This set of questions concerns an antibody and its target, a putative PDDEXK endonuclease from Burkholderiaceae, a member of a family of enzymes that cut DNA. The site poses a mixed chemical problem. One part is a helix face lined with the small hydrophobic side chains of V70, I74 and A75. Beside it runs a stretch from P98 to W107, where an acid (E99), a histidine (H103) and a tryptophan (W107) sit among glycines that have no side chain to grip. A binder must therefore satisfy greasy surface, charge and exposed backbone at once. Every structure and outcome here is computed by modelling and judged at the binding interface, not measured, so whether any of these antibodies really binds is unknown.

Target sequence: MGMKSRTKGKVGEREIASIICDLTGWNVRRKVRQLDGESDLEGVPGWCVEVKRHATATRGDISAWWGQAVTQAIAEKAAPVLFYRKNRDEWRAVWALPELGAHGYAWTVEGCIELWAFVARESVVSKEAA

Starting antibody, the first parent sequence: VH: EVQLQQSGAELVRAGSSVKMSCKASGYTFTKYNMNWVKQRPGQGLEWIGYIIPRLDFTKYNEKFKGKTTLTVDKSSSTAYMQLRSLTSEDSAVYFCARLDISIGFGIMDYWGQGTTLTVSS VL: DIQMTQTTSSLSASLGDRVTISCRASQDISNNLNWYQQKPDGTVKLLIYYTKFLQSGVPSRFSGSGSGTDYSLTISNLEQEDIATYFCQQSYSIPVTFGGGTKLEIK

The predicted pose of the binder on its target:
Amino acid sequence: MGMKSRTKGKVGEREIASIICDLTGWNVRRKVRQLDGESDLEGVPGWCVEVKRHATATRGDISAWWGQAVTQAIAEKAAPVLFYRKNRDEWRAVWALPELGAHGYAWTVEGCIELWAFVARESVVSKEAA
Amino acid sequence: EVQLQQSGAELVRAGSSVKMSCKASGYTFTKYNMNWVKQRPGQGLEWIGYIIPRLDFTKYNEKFKGKTTLTVDKSSSTAYMQLRSLTSEDSAVYFCARLDISIGFGIMDYWGQGTTLTVSS
Amino acid sequence: DIQMTQTTSSLSASLGDRVTISCRASQDISNNLNWYQQKPDGTVKLLIYYTKFLQSGVPSRFSGSGSGTDYSLTISNLEQEDIATYFCQQSYSIPVTFGGGTKLEIK
């Protein structure tokens, strides 16, 4: 892991925190002290966030990153979301629908951050109503 | 305490149909999916499908499409599985199992006791 | 469909032993692997989910490990109540599938 990779990861985490804050109004911030199995961000109710900012992203890369997001989410007892971005492209969000009963990458939802944020805000409202 | 109480053993003739039940208690029935699993004697387990009670939505293993129908009665918190055109290959123990999604993933955390089906020629 | 293989169908061990039960998937399942215990009376309960996480109420002598296609369940300090058949199950893709089971007997 080189300095450029570590620096790009920190910039990506700040970008995502800012975007989520803008979309939701939540106080989202990077975790200053990261431990193994912890999400990259705090302040996202019910979600465990994994952020990947790399030059390229193959299907195999995204699948592996999704596995990391799932592992962290189980440890934190939260729902996983993976945000990834490759060079010259937009941020993409990957999350699960647990009621489908399968959790491999092929059984995820993938789309723009705005769509995920809509879902994430609705899940908070639904839990409060229930 | 979560309990899934399944209906009693069935002895039925080949060619007929059977409908078995799985009554849930100790939790909010509509918040969890119900899975069904087949176990033939001396063999492993085979997933049949699930039903989402809130949506009355079903997903079947392709091997069981046409053989099975999953339904629910939300008012009695009961899931049902109907098997049709029975053959000796349908002789098995059938389990219902709740899919817990509270941890952001679906896991079959509680199982019924099983219903034994014997199909006679 | 993803095939789950437990090559050992039956296993004998002594009280207090450390036992390892293996499970192999026909493709990478990215740790989406669960373990179930079926007692002799037929009752089934979840032991471990997502490779290594213990279900509530399961004794800590049970542990799981693995990655990719190869997974295992370990029981340390074997007790009489551990007489059961153990099944692995993948939740990577529909249809979810189970291994053939490993029957554990105590000498």
């Amino acid at each position: 892991m080189g300095m450029k990779s570590r620096t790009k990861g920190k910039v990506g985490e700040r970008e995502i925190a800012s975007i989520i804050c803008d979309l939701t109004g939540w106080n989202v911030r990077r975790k200053v002290r990261q431990l193994d199995g912890e999400s990259d961000l705090e302040g996202v109710p019910g979600w465990c966030v994994e952020v990947k900012r790399h030059a390229t992203a193959t299907r195999g890369d995204i699948s592996a990153w999704w596995g990391q997001a799932v592992t962290q989410a189980i440890a934190e007892k939260a729902a996983p979301v993976l945000f990834y971005r490759k060079n010259r492209d937009e941020w993409r969000a990957v999350w699960a629908l647990p009621e489908l009963g399968a959790h491999g990458y092929a059984w995820t939802v993938e789309g723009c951050i705005e769509l995920w944020a809509f879902v994430a805000r609705e899940s908070v409202v639904s839990k409060e109503a229930a | 305490e979560v309990q899934l109480q399944q209906s009693g053993a069935e002895l039925v003739r080949a060619g007929s149909s059977v409908k078995m039940s799985c009554k849930a208690s100790g939790y909010t029935f509509t918040k969890y999916n119900m899975n069904w699993v087949k176990q033939r004697p001396g063999q492993g387990l085979e997933w049949i499908g699930y039903i989402i009670p809130r949506l009355d939505f079903t997903k079947y293993n392709e091997k069981f499409k046409g053989k099975t129908t999953l339904t629910v009665d939300k008012s009695s918190s009961t899931a049902y599985m109907q098997l049709r055109s029975l053959t000796s290959e349908d002789s098995a123990v059938y389990f219902c199992a709740r899919l817990d999604i509270s941890i952001g993933f679906g896991i079959m955390d509680y199982w019924g006791q099983g219903t034994t089906l014997t199909v006679s020629s | 469909d993803i095939q789950m293989t437990q090559t050992t169908s039956s296993l004998s061990a002594s009280l207090g032993d450390r036992v390892t039960i293996s499970c192999r998937a026909s493709q990478d399942i990215s740790n989406n692997l669960n373990w179930y215990q079926q007692k002799p009376d037929g009752t089934v309960k979840l032991l471990i989910y997502y490779t290594k996480f213990l279900q509530s109420g399961v004794p800590s002598r049970f542990s799981g490990s693995g990655s990719g296609t190869d997974y295992s369940l370990t029981i340390s300090n074997l007790e009489q109540e551990d007489i059961a058949t153990y099944f692995c199950q993948q939740s990577y893709s529909i249809p979810v599938t189970f291994g053939g089971g490993t029957k554990l007997e105590i000498k």

Residues are numbered sequentially along each chain. For each mutant, guess the outcome before reading on.

What happens when CDR-L3 of the parent sequence takes light-chain S91N + I94Y?

Prediction: the pair is expected to be severely damaging, so the parent sequence stays. In the parent, light-chain S91 shares a backbone-to-backbone hydrogen bond with target H103, and light-chain I94 lies against A102 and W107. The model finds no reliable placement for the mutant, so neither contact can be counted on. Tyrosine is much larger than isoleucine, and crowding at position 94 is one possible reason.

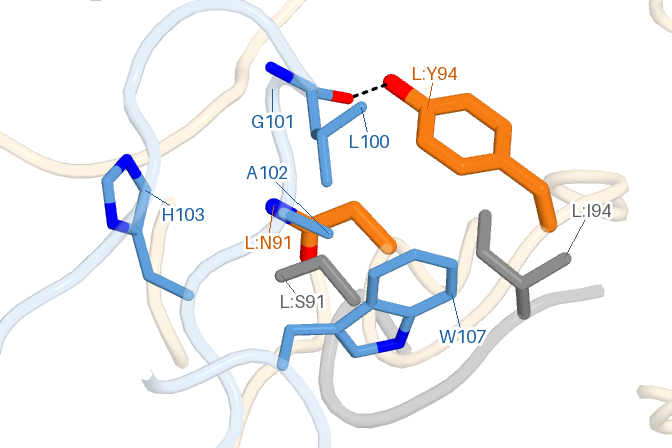
Light-chain S91N + I94Y near target L100, A102, H103 and W107, with old side chains gray, new ones orange and target residues blue. Each close-up shows one of several predicted models, with close polar atoms joined by dashes; the discussion ignores those that don't recur across predictions.

What does heavy-chain I101T in CDR-H3 + light-chain F53Y in CDR-L2 do?

Prediction: this mutant is predicted to be tolerated, with no real change, and the parent sequence is kept. Heavy-chain I101 touches target P98 and E99; T101 keeps only P98. Light-chain F53 rests on I74 and A75; Y53 keeps only I74. The surviving contacts are perhaps enough because tyrosine preserves the aromatic ring and threonine still has a methyl group to offer.

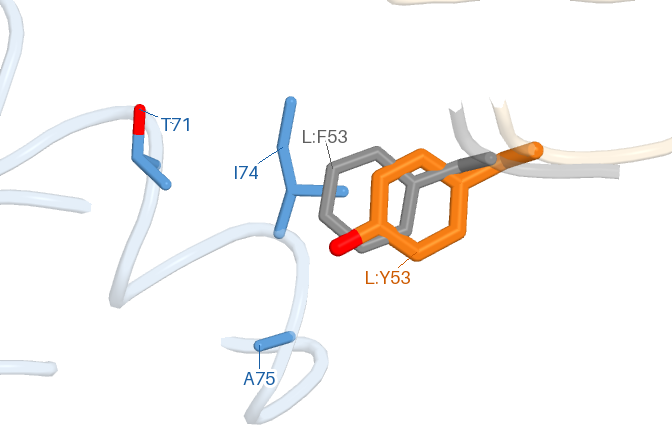
Light-chain F53Y beside target T71, I74 and A75.

How does the parent sequence respond to heavy-chain G106Q in CDR-H3 + light-chain Y50E in CDR-L2?

Prediction: badly; the mutant is predicted to be highly damaging and is dropped. The backbone of heavy-chain G106 hydrogen-bonds to target H103, while light-chain Y50 covers V70, T71 and I74. Neither interaction survives in a trustworthy pose. Glutamate has no aromatic ring to spread over that helix face, which may contribute, though the pair cannot be separated.

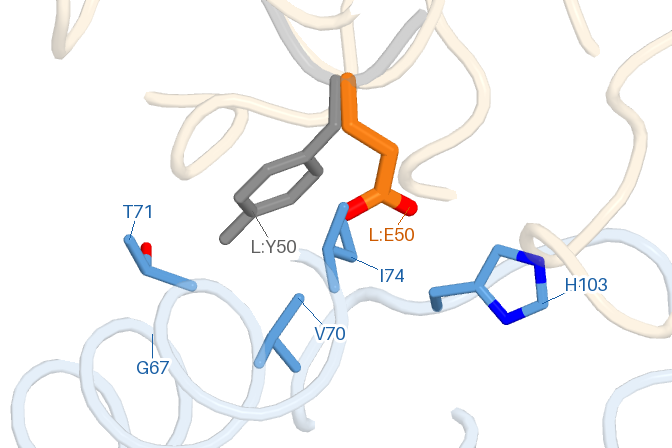
Light-chain Y50E, laid onto the parent's pose, near target V70, T71 and I74.

What follows from heavy-chain Y50Q in CDR-H2 + light-chain Y92V in CDR-L3?

Prediction: a large loss is computed, making this mutant damaging; the parent sequence remains. Heavy-chain Y50 both touches target L100 and hydrogen-bonds to its backbone through the side chain. Light-chain Y92 covers G104 and pairs with it backbone to backbone. The modelled complex becomes too uncertain to show what replaces these contacts. Valine is shorter than tyrosine and may cover G104 less well, but the blame cannot be assigned.

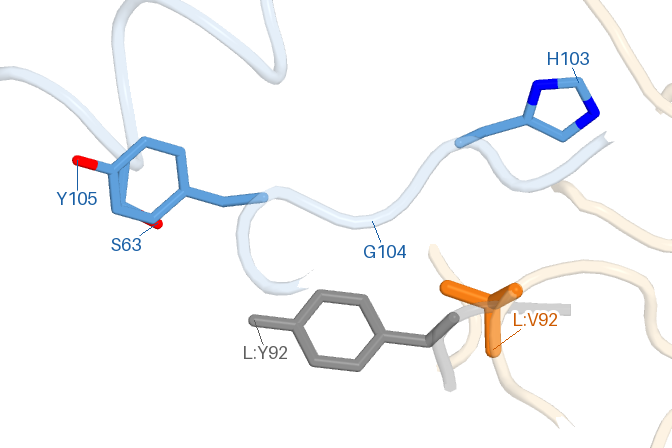
Light-chain Y92V near target H103, G104 and Y105.

What is the effect of two heavy-chain replacements, N33I in CDR-H1 + G106N in CDR-H3?

Prediction: strongly damaging, according to the model, so the parent sequence is unchanged. The N33 side chain hydrogen-bonds to the backbone of target E99, and the G106 backbone hydrogen-bonds to H103. Both are left without a dependable counterpart in the mutant. Isoleucine's hydrocarbon side chain cannot make the hydrogen bond that asparagine makes, a likely handicap, although G106N may matter as much.

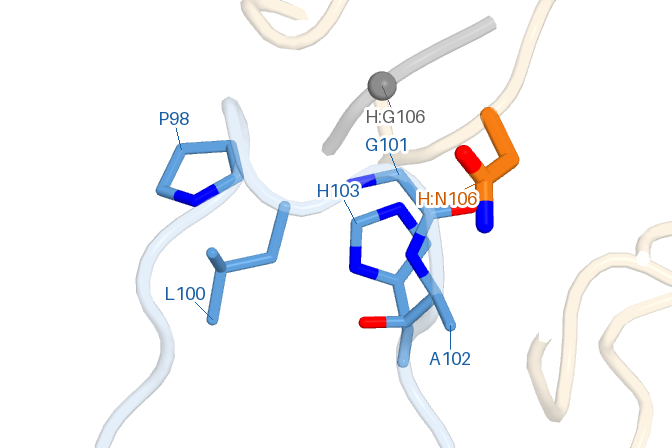
Heavy-chain G106N, laid onto the parent's pose, near target P98, G101 and H103.

What if heavy-chain L99N in CDR-H3 is joined with light-chain Y50N in CDR-L2?

Prediction: this combination is expected to be damaging by a wide margin, and it is not carried forward. Heavy-chain L99 only grazes target P98, E99 and G101, whereas light-chain Y50 has broad contact with V70, T71 and I74. The mutant's binding pose cannot be trusted. Asparagine is small, polar and not aromatic, so it probably suits the hydrophobic helix face less well than tyrosine; the share owed to L99N is unknown.

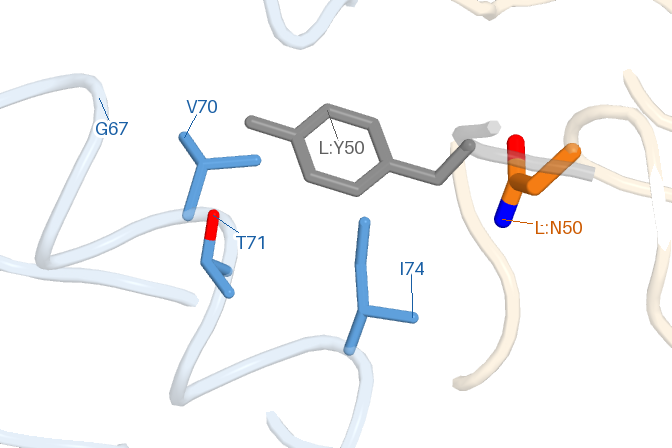
Light-chain Y50N near target V70, T71 and I74.

How does CDR-H3 fare with heavy-chain G104R + G106Y?

Prediction: the mutant is predicted to be damaging, again by a large amount, and the parent sequence stands. G104 has slight contact with target A79, P80 and P98, while G106 offers its backbone to H103. No clear arrangement of the new side chains emerges. Two glycines become two bulky residues here, so crowding is a reasonable inference, without saying which is worse.

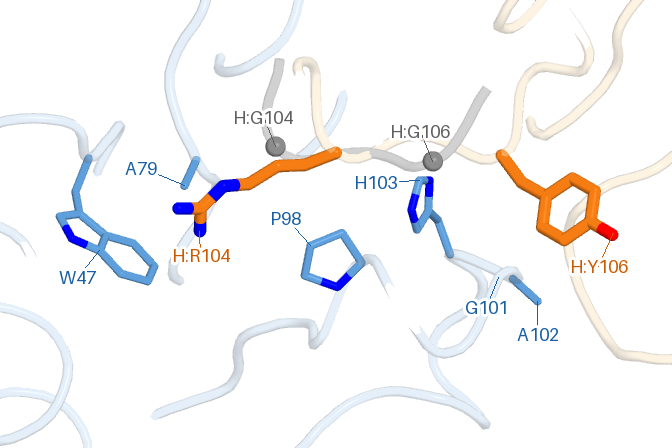
Heavy-chain G104R + G106Y near target A79, P98, G101 and H103.

What comes of heavy-chain G106P in CDR-H3 + light-chain F53Y in CDR-L2 + light-chain I94N in CDR-L3?

Prediction: the trio is predicted to be advantageous, a plain gain, and becomes the new parent sequence. Heavy-chain P106 gives up the backbone hydrogen bond to target H103 but now touches G101, A102 and H103, while the backbone of neighboring G104 takes over a hydrogen bond to H103. Light-chain Y53 keeps I74. Light-chain N94 stays against W107 and adds a side-chain hydrogen bond to the L100 backbone. Proline's compact, nonpolar ring may suit this spot, but the credit belongs to the three together.

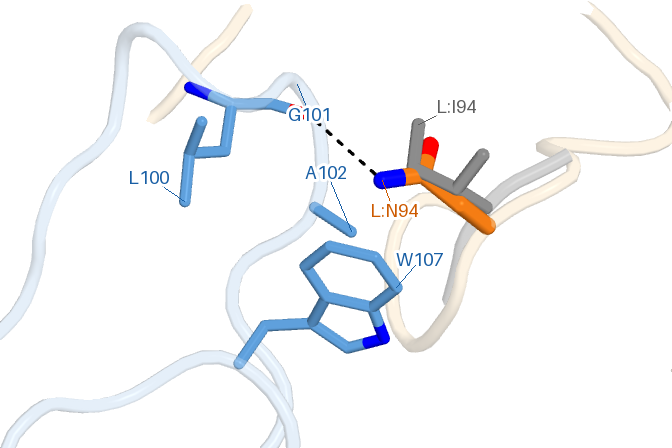
Light-chain I94N near target L100, A102 and W107.

What does the new parent sequence make of heavy-chain I101V in CDR-H3 + light-chain Y50L in CDR-L2 + light-chain S91A in CDR-L3?

Prediction: very damaging, the model suggests, so the parent sequence holds. Heavy-chain I101 touches target P98 and E99. Light-chain Y50 covers V70, T71 and I74 and hydrogen-bonds to T71 and the G67 backbone; light-chain S91 pairs with H103 through the backbone. None of this persists with any certainty. Leucine is hydrophobic but lacks tyrosine's ring and hydroxyl, a plausible weakness, though three replacements are tangled together.

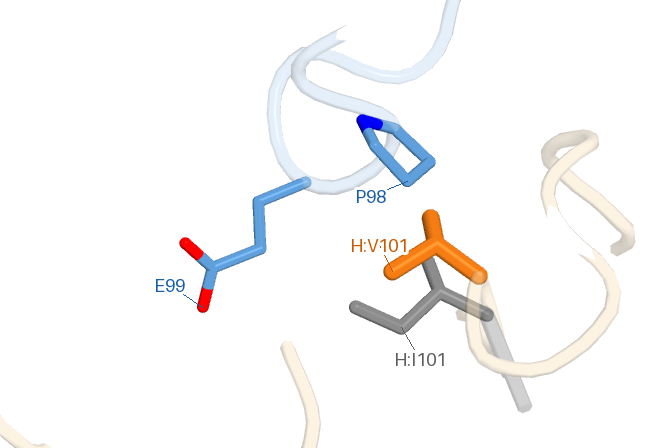
Heavy-chain I101V, laid onto the parent's pose, near target P98 and E99.

What changes with heavy-chain Y50D in CDR-H2 + I107L in CDR-H3?

Prediction: plainly advantageous in the computed comparison, so this mutant is the new parent sequence. Y50 loses its contact and hydrogen bond with target L100, and D50 merely brushes E99. In exchange, the side chain of heavy-chain K59 touches L100 and hydrogen-bonds to its backbone. The smaller aspartate may leave room for that lysine. Position 107 has no lasting contact with the target before or after, so the contacts do not reveal what I107L contributes.

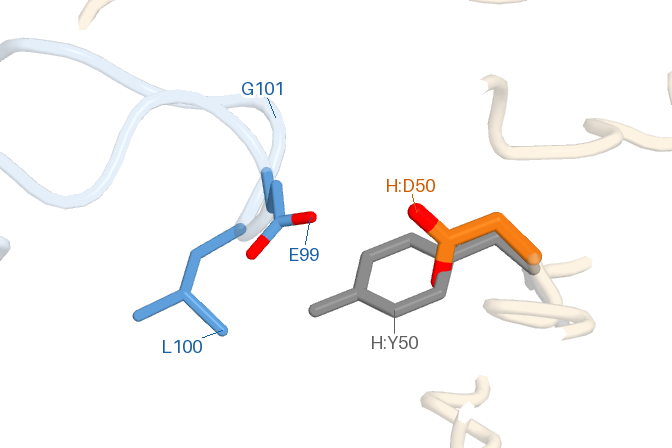
Heavy-chain Y50D near target E99, L100 and G101.

What do heavy-chain N33G in CDR-H1 + F105L in CDR-H3 do together?

Prediction: the double replacement is predicted to be damaging, a plain loss rather than a collapse, and the parent sequence is retained. N33's hydrogen bond to the target E99 backbone disappears, since glycine has no side chain to make it; this probably hurts. L105 still touches I74 and H103 as F105 does, and heavy-chain P106 picks up P98. That extra contact does not rescue the mutant.

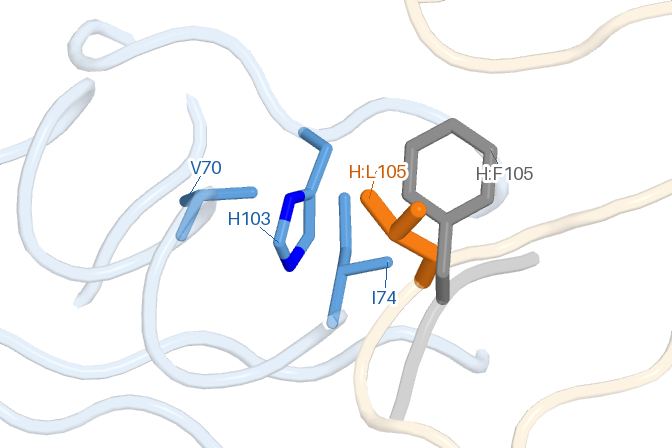
Heavy-chain F105L near target V70, I74 and H103.

What is the result of heavy-chain F105Y in CDR-H3 + light-chain S91N in CDR-L3?

Prediction: here the model computes a plain improvement; the pair is advantageous and becomes the parent sequence. Heavy-chain Y105 keeps target I74 and H103 and adds V70, perhaps because tyrosine retains the aromatic ring while being slightly larger. Light-chain N91 preserves the backbone pairing with H103, so S91N can be accommodated in this setting. Heavy-chain P106 also gains P98. The two replacements are not tested apart.

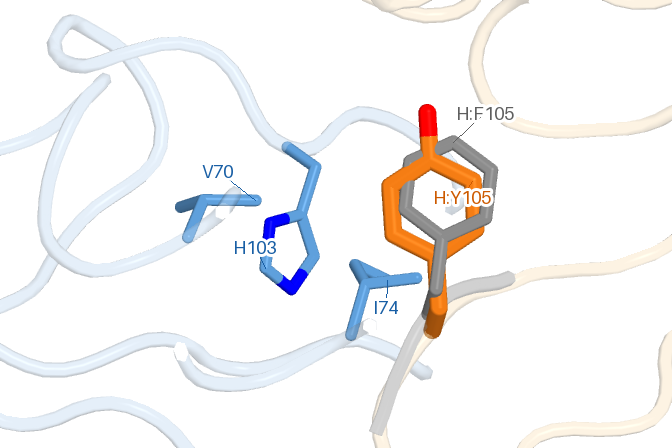
Heavy-chain F105Y near target V70, I74 and H103.

How does the parent sequence take heavy-chain G104D in CDR-H3 + light-chain Y49D in the framework?

Prediction: a large drop is expected, which makes the mutant damaging and leaves the parent sequence in place. Heavy-chain D104 gains contact with target A79 and a backbone hydrogen bond to H103, yet light-chain D49 loses the faint touch Y49 has on I74. Elsewhere, the salt bridge between heavy-chain R54 and target E99 vanishes. Losing that attraction between opposite charges may outweigh the gains.

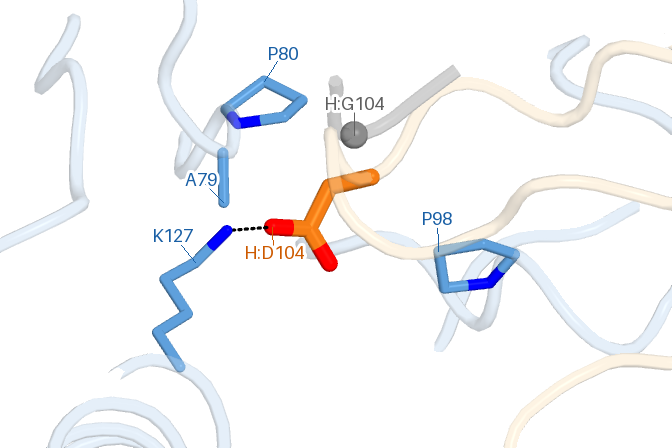
Heavy-chain G104D near target A79, P80 and P98.

What happens with heavy-chain Y105V in CDR-H3 + light-chain S30R in CDR-L1?

Prediction: this mutant is predicted to be heavily damaging, and the parent sequence continues. Heavy-chain V105 holds on to target I74 and H103 but loses V70. Light-chain R30 gains contact and a hydrogen bond with S63, where S30 has only a light touch on G67. Valine is smaller than tyrosine and has no ring, which may weaken the center of the interface, but the contacts alone do not explain so large a loss.

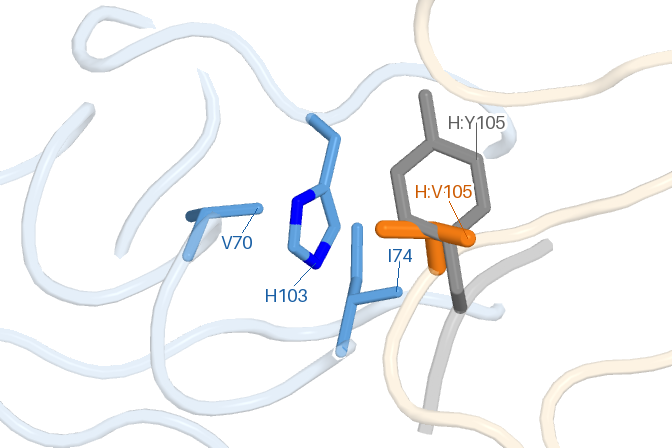
Heavy-chain Y105V near target V70, I74 and H103.

What does heavy-chain I103F in CDR-H3 + light-chain N94L in CDR-L3 change?

Prediction: little overall; the mutant is predicted to be tolerated, and the parent sequence is kept. Heavy-chain F103 makes firmer contact with target K77 than I103 does. Light-chain L94 loses the hydrogen bond to the L100 backbone but gains A102 and stays on W107. Heavy-chain K59 adds a hydrogen bond to the E99 backbone. A polar contact is probably being traded for hydrophobic ones of similar worth.

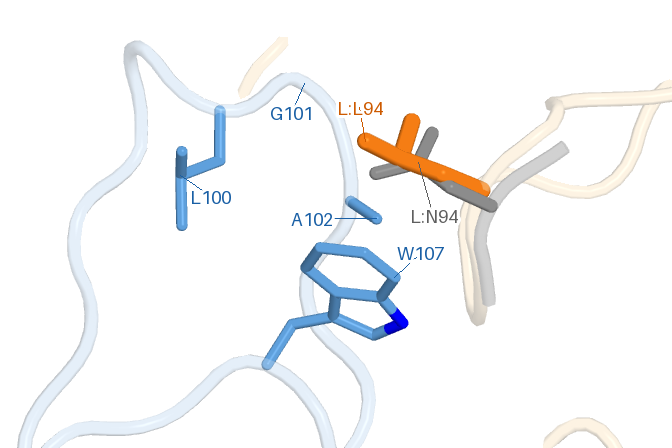
Light-chain N94L near target L100, A102 and W107.

What is the outcome of light-chain Y53E in CDR-L2 + Y92M in CDR-L3?

Prediction: about even with the parent sequence, so the pair is computed to be tolerated but is not adopted. E53 still touches target I74, and M92 keeps both its contact and its backbone pairing with G104. Light-chain Y50 adds a hydrogen bond to the G67 backbone. Methionine is long and hydrophobic, which may let it stand in for tyrosine here.

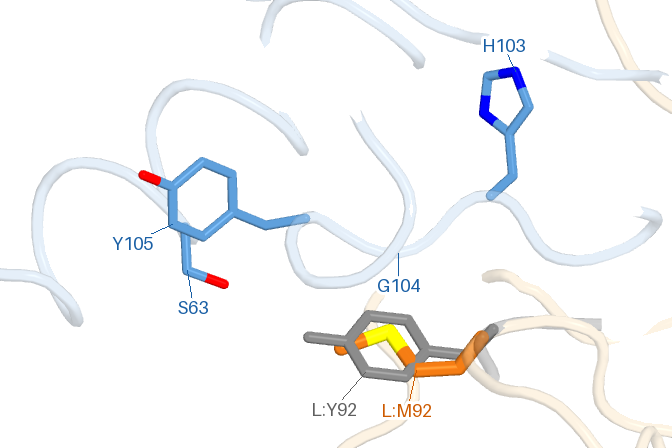
Light-chain Y92M near target H103, G104 and Y105.

The overall best design is the F105Y + S91N mutant, which carries all the replacements adopted before it and is predicted to be far better than the starting antibody.

Final antibody: VH: EVQLQQSGAELVRAGSSVKMSCKASGYTFTKYNMNWVKQRPGQGLEWIGDIIPRLDFTKYNEKFKGKTTLTVDKSSSTAYMQLRSLTSEDSAVYFCARLDISIGYPLMDYWGQGTTLTVSS VL: DIQMTQTTSSLSASLGDRVTISCRASQDISNNLNWYQQKPDGTVKLLIYYTKYLQSGVPSRFSGSGSGTDYSLTISNLEQEDIATYFCQQNYSNPVTFGGGTKLEIK

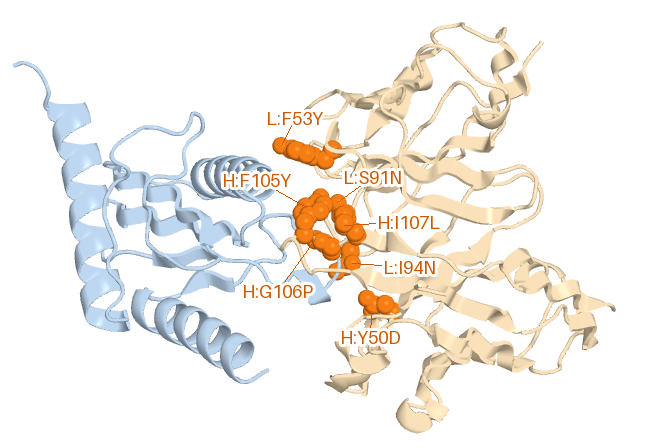
The whole final complex, with the target pale blue, the binder pale orange and side chains that differ from the start shown as orange spheres.

What, then, does this target want from a binder? On the helix face, the predictions favor an aromatic residue at light-chain 50 against V70, T71 and I74; glutamate, asparagine and leucine all fail there, though always alongside other replacements. Heavy-chain 105 likewise favors tyrosine, while leucine and valine appear only in losing pairs. Light-chain 53 is more forgiving, needing only to reach I74.

Around E99 and L100, the predictions favor polar and positively charged heavy-chain residues: N33 and K59 hydrogen-bonding to the backbone, and R54 pairing with the acid. At heavy-chain 50, aspartate does well once K59 takes over L100. Along the loop, compact proline suits heavy-chain 106, where glutamine, asparagine and tyrosine appear only in failures. Light-chain 91 and 92 serve largely through their backbones, with asparagine at 91 and tyrosine or methionine at 92 acceptable. Light-chain 94 accepts asparagine or leucine against W107, but tyrosine is doubtful.

The predictions advise against replacing heavy-chain G104 with arginine or aspartate, losing the salt bridge to E99, or assuming that a new contact at the edge, such as R30 with S63, will repay a loss at the center. Because replacements are tested in groups, these remain preferences, not proven rules.